# Designing a minibinder against a helical surface of CymR

The surface that the binder covered on CymR, an HTH-type transcriptional regulator from Bacillota, was largely helical. It presented neighbouring tyrosines, a glutamine and several aliphatic side chains, bordered by acidic and basic residues.

Target sequence: MKLSTKGQYGVKAMFDLALHYGGDEPISLKGIAERQGISEYYLEQLMAVLRRQKLVKSVRGAQGGYVLSKDPSLITVGQILSVLEGPVEISDCITDDENIECSRVHYCPTRLIWVKIKTAINDVVSSITLSDMVNDYKELKEINKHLIAKEN

Starting binder sequence: DPEYELYEEALEAQRRLLEEFLEPAAARTLMEEVKEKLRGVTEDNEADIFLWIAEQVESIFAAQGGSPEQLKILEDKMHTQQQEHRARLAAQ

The 92-residue binder laid its helix 3 across target Y41, Y42, Q45 and L46, while its helix 4 met target S39, E40, Y41, E44 and Q45. All structures and binding outcomes described here were computed rather than measured. Each round made one edit to the parent sequence, the best design up to that point.

## The contact faces of helices 3 and 4

Round 1 tested A47R in helix 3, where the binder's alanine rested against target A48. Predicted binding was greatly reduced. The arginine kept that contact and formed a salt bridge with target E44 and a hydrogen bond to target Q45, while binder E55 paired with target K6. These gains did not explain the result, although the long side chain may have been hard to accommodate so close to the target helix.

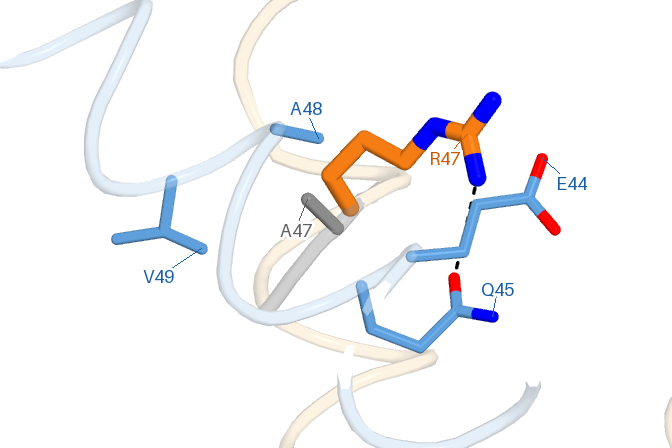
A47R with target E44, Q45, A48 and V49; close-ups show the old side chain in gray, the new one in orange and target residues in blue. Here and below, any dashes link polar atoms that lie close in one sampled model; the text counts only contacts that most of the models share.

In round 2, E55L replaced a helix 3 glutamate that lay against target Y42 and hydrogen-bonded to it. The edit was predicted to be very harmful. No reliable bound arrangement emerged, so the leucine's contacts could not be assigned. Leucine cannot accept a hydrogen bond through its side chain, which suggested that the polar link to the tyrosine mattered.

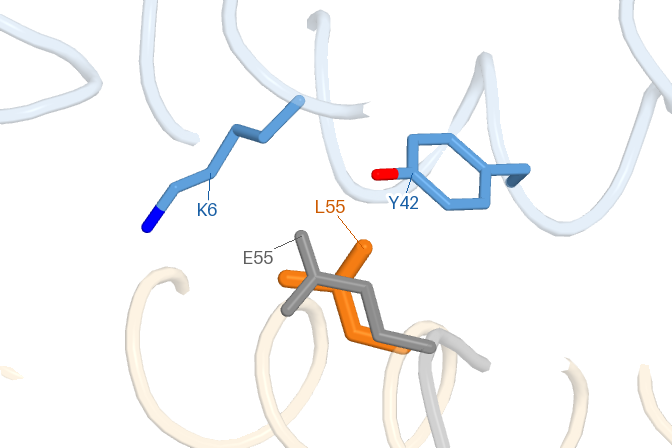
E55L shown with target K6 and Y42.

Round 3 introduced Q82H in helix 4, at a glutamine that touched target Y41 and hydrogen-bonded to target Q45. Predicted binding was essentially unchanged, and the parent sequence was retained. Histidine preserved both interactions and also leaned on Q45. Elsewhere, binder A47 reached target Q45 and binder D48 paired with target K6, with no evident net benefit.

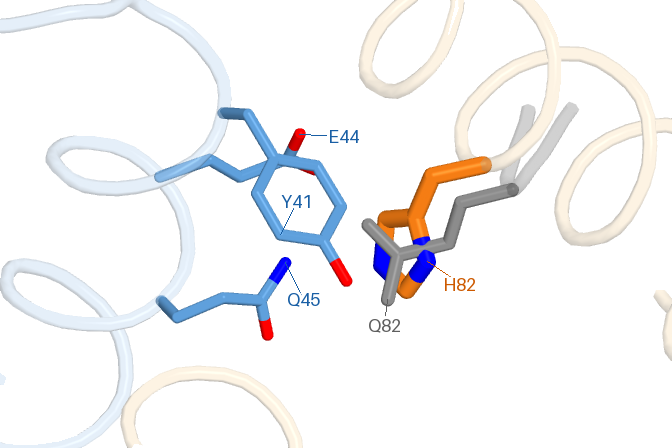
Q82H beside target Y41, E44 and Q45.

A turn earlier in helix 4, binder H79 contacted target E40 and Y41 and hydrogen-bonded to target E44. Round 4 made the edit H79P, and the design ranked lower. Proline only grazed Y41, and other contacts shifted, with binder F50 losing target Q45 and binder E75 losing target S39. The missing histidine interactions and proline's tendency to distort helices were both plausible causes.

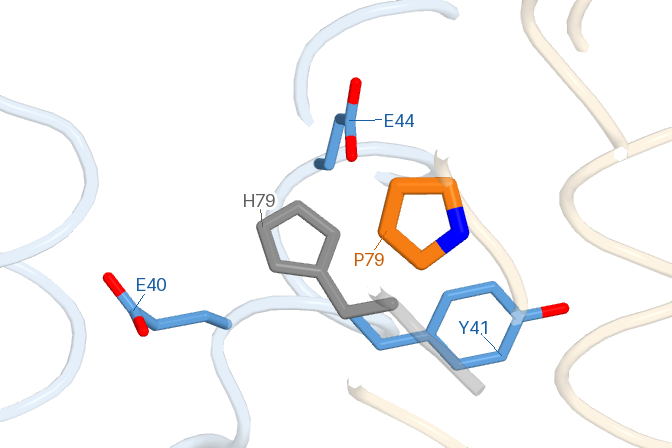
H79P with target E40, Y41 and E44.

Round 5 examined L51Y in helix 3, where the leucine nestled among target K6, Y42, Q45 and L46. This edit was predicted to be severely damaging, and the complex could not be modelled with confidence. A rigid, hydroxyl-bearing ring was probably too large for the space. The starting design remained the parent sequence.

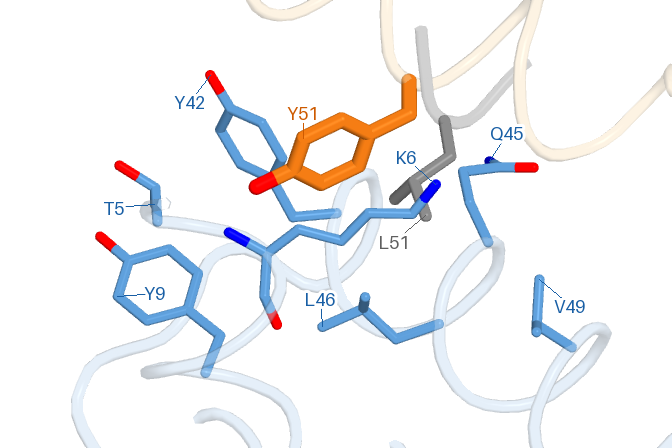
L51Y amid target T5, K6, Y9, Y42, Q45, L46 and V49.

With Q82M, round 6 returned to the binder glutamine that met target Y41 and hydrogen-bonded to target Q45. Predicted binding was improved, and the edit entered the parent sequence. Methionine gave up the hydrogen bond and lay against both residues. Since histidine had touched the same pair without benefit, the advantage probably came from a flexible, nonpolar side chain that cost less to withdraw from water.

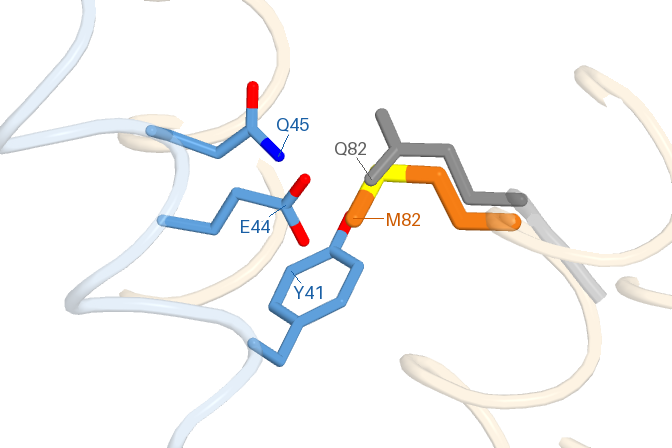
Q82M beside target Y41, E44 and Q45.

## Helix 3 and the loop leading into it

Round 7 applied F50A to a helix 3 phenylalanine that rested on target Q45. The edit was predicted to be harmful and was discarded. Alanine still reached Q45, and binder A47 and L51 gained contacts with target V49. The helix may have settled differently without making up for the broad surface of the ring.

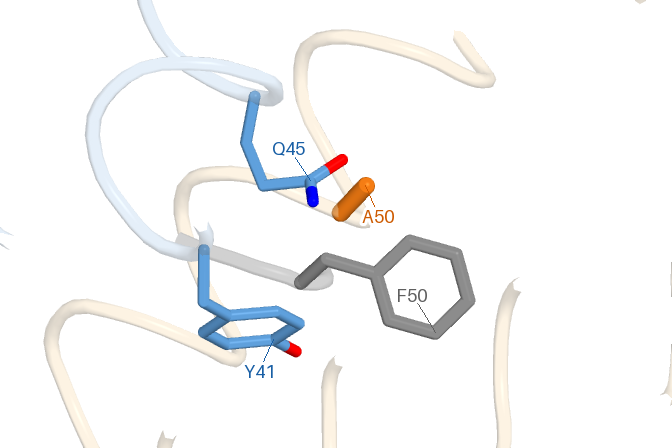
F50A shown with target Y41 and Q45.

In round 8, A47T altered the binder alanine that, in the current parent sequence, lay against target Q45. The variant ranked lower. Threonine touched target Q45 and V49, but binder L51 lost its contact with target L46. Together with the arginine result, this suggested that position 47 had to stay small for helix 3 to sit well.

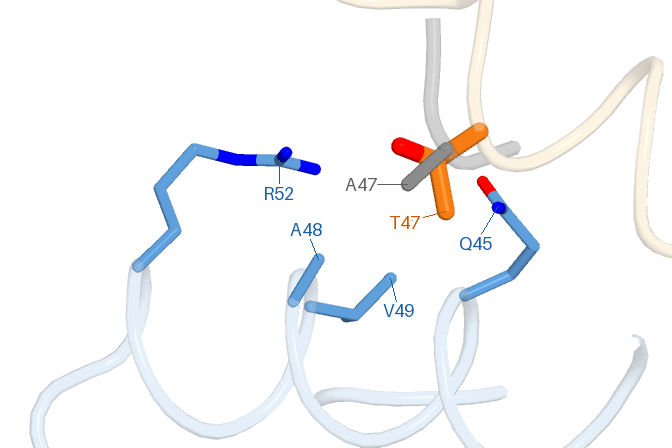
A47T with target Q45, A48, V49 and R52.

Round 9 tested D44Y in the binder's loop, where the aspartate at this stage only brushed target R52. The edit was predicted to be harmless but was not carried forward. The new residue made a backbone hydrogen bond to R52, which suggested that this edge of the interface did not depend on a particular side chain.

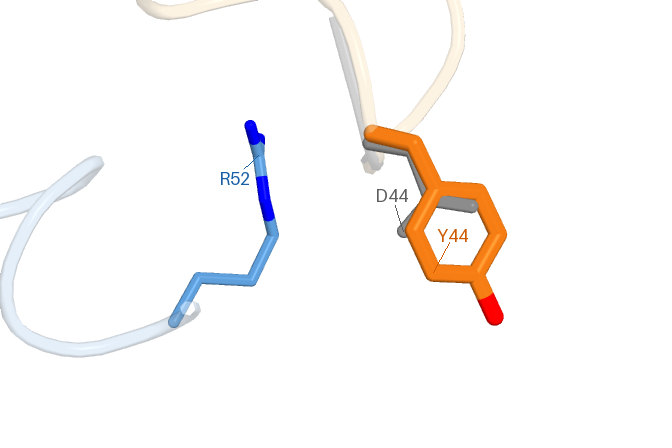
D44Y shown with target R52.

In round 10, F50T again replaced the binder ring that lay on target Q45. Predicted binding was sharply reduced. Threonine stayed against Q45 and added a hydrogen bond to it, while binder A47 and L51 picked up target V49, as they had with F50A. Neither small residue substituted for phenylalanine, and threonine's polarity and poorer fit to helical geometry may have added to the penalty.

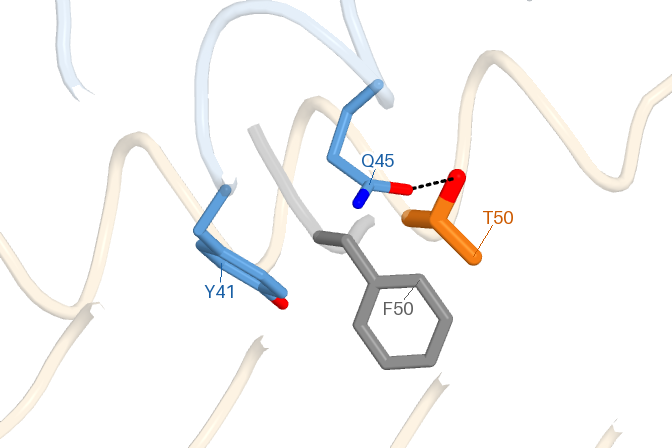
F50T beside target Y41 and Q45.

Round 11 introduced L51I at the binder leucine surrounded by target K6, Y42, Q45 and L46. The edit was predicted to be advantageous, and it joined Q82M in the parent sequence. Isoleucine touched the same residues, so the contacts alone did not explain the gain. It has leucine's size but branches closer to the backbone, and it may have fitted more snugly into a space that could not take tyrosine.

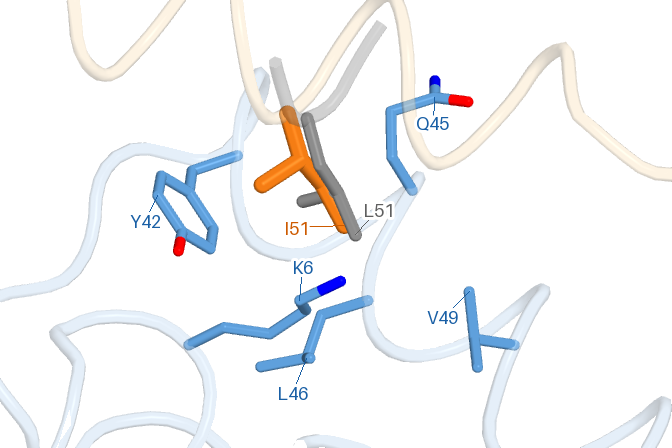
L51I amid target K6, Y42, Q45, L46 and V49.

## The rim of the interface

Round 12 made the edit E43L in the binder's loop, at a glutamate in only glancing contact with target R52. The design ranked lower than the parent sequence. Leucine made equally little contact with R52, leaving no clear explanation at the interface. A hydrophobic side chain may have been unfavorable in a probably exposed loop.

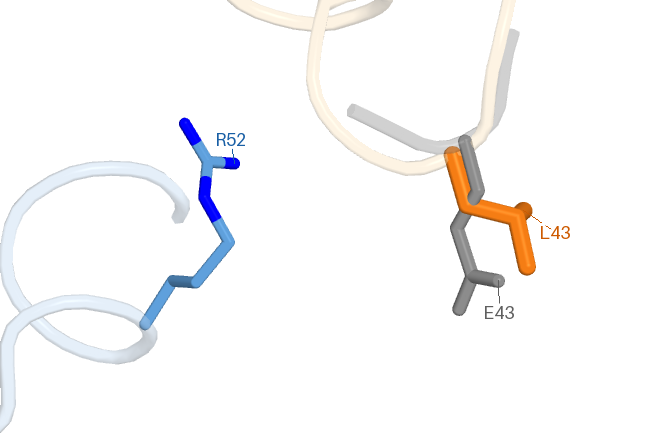
E43L shown with target R52.

In round 13, E43K reversed the charge of that same glutamate at the fringe of target R52. Predicted binding was about the same, and the glutamate was kept. Lysine also just skimmed R52. The tolerance of either charge, but not of leucine, suggested that polarity mattered more here than attraction to the arginine.

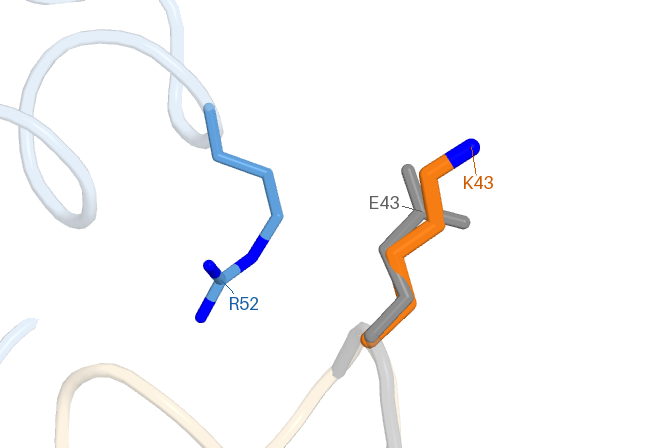
E43K shown with target R52.

Round 14 tested Q14F in binder helix 1, where the glutamine scarcely reached target Y41. The edit was predicted to be tolerated, and the parent sequence stayed as it was. Phenylalanine found no consistent partner on the target, probably because this position lay too far from the main contact surface.

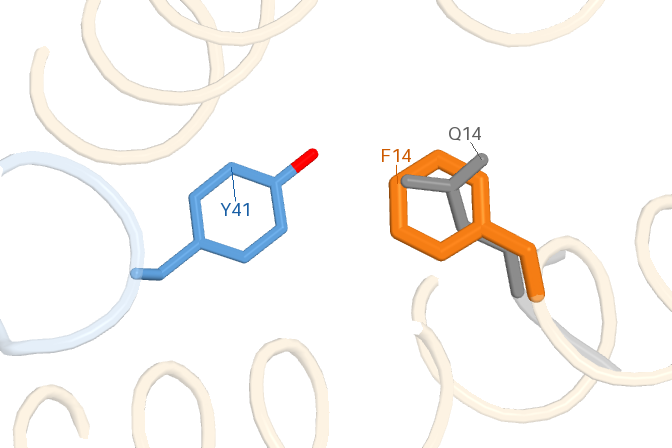
Q14F shown with target Y41.

In round 15, D48E lengthened a helix 3 aspartate that formed a salt bridge with target K6. The variant ranked about level with the parent sequence and was not adopted. Glutamate made the same salt bridge, and the flexible lysine could presumably accommodate either length.

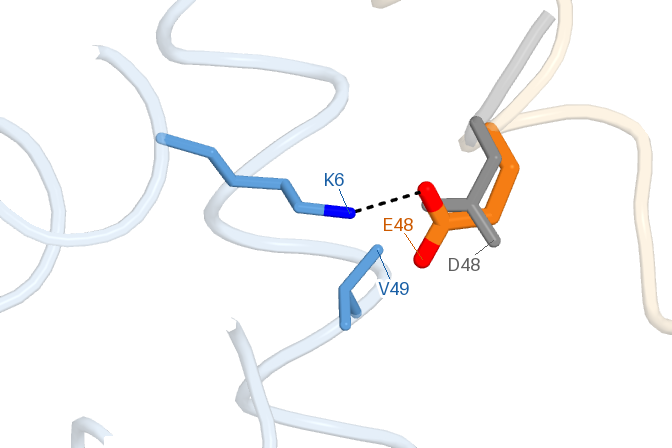
D48E with target K6 and V49.

## The interface as a whole

The best design carried Q82M and L51I. It ranked far higher than the starting design, and its interface was predicted with confidence.

Final binder sequence: DPEYELYEEALEAQRRLLEEFLEPAAARTLMEEVKEKLRGVTEDNEADIFIWIAEQVESIFAAQGGSPEQLKILEDKMHTQMQEHRARLAAQ

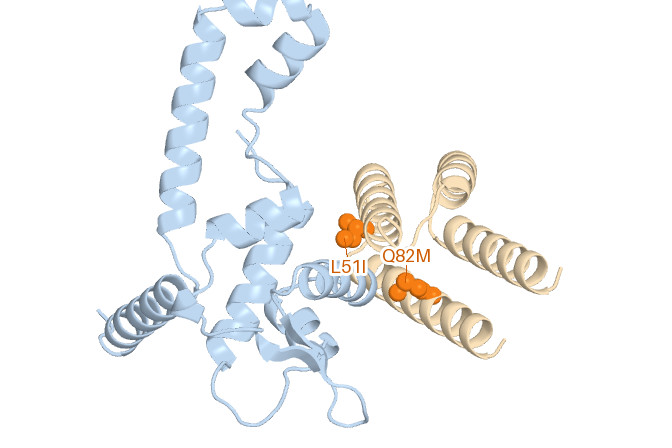
The final complex, with the target in pale blue, the binder in pale orange and the side chains changed by L51I and Q82M as orange spheres.

The predictions favored a binder that covered target Y41, Y42, Q45 and L46 with closely fitted nonpolar side chains. On the binder, that meant isoleucine at position 51, methionine at 82, a large ring at 50 and a small alanine at 47. Binder A54 and M78 also lay on the target tyrosines but were never varied. Around this core, the predictions favored keeping binder E55 and H79, which hydrogen-bonded to target Y42 and E44, respectively. The rim was more permissive: binder position 48 took either acidic residue opposite target K6, position 44 took aspartate or tyrosine, and position 43 took either charge.

The binder edits to avoid, by these predictions, were added bulk at 47, tyrosine at 51, small residues at 50, proline at 79 and leucine at 55 or 43. New hydrogen bonds or salt bridges were no assurance of better predicted binding, which appeared to depend more on the size and shape of the side chains in the core.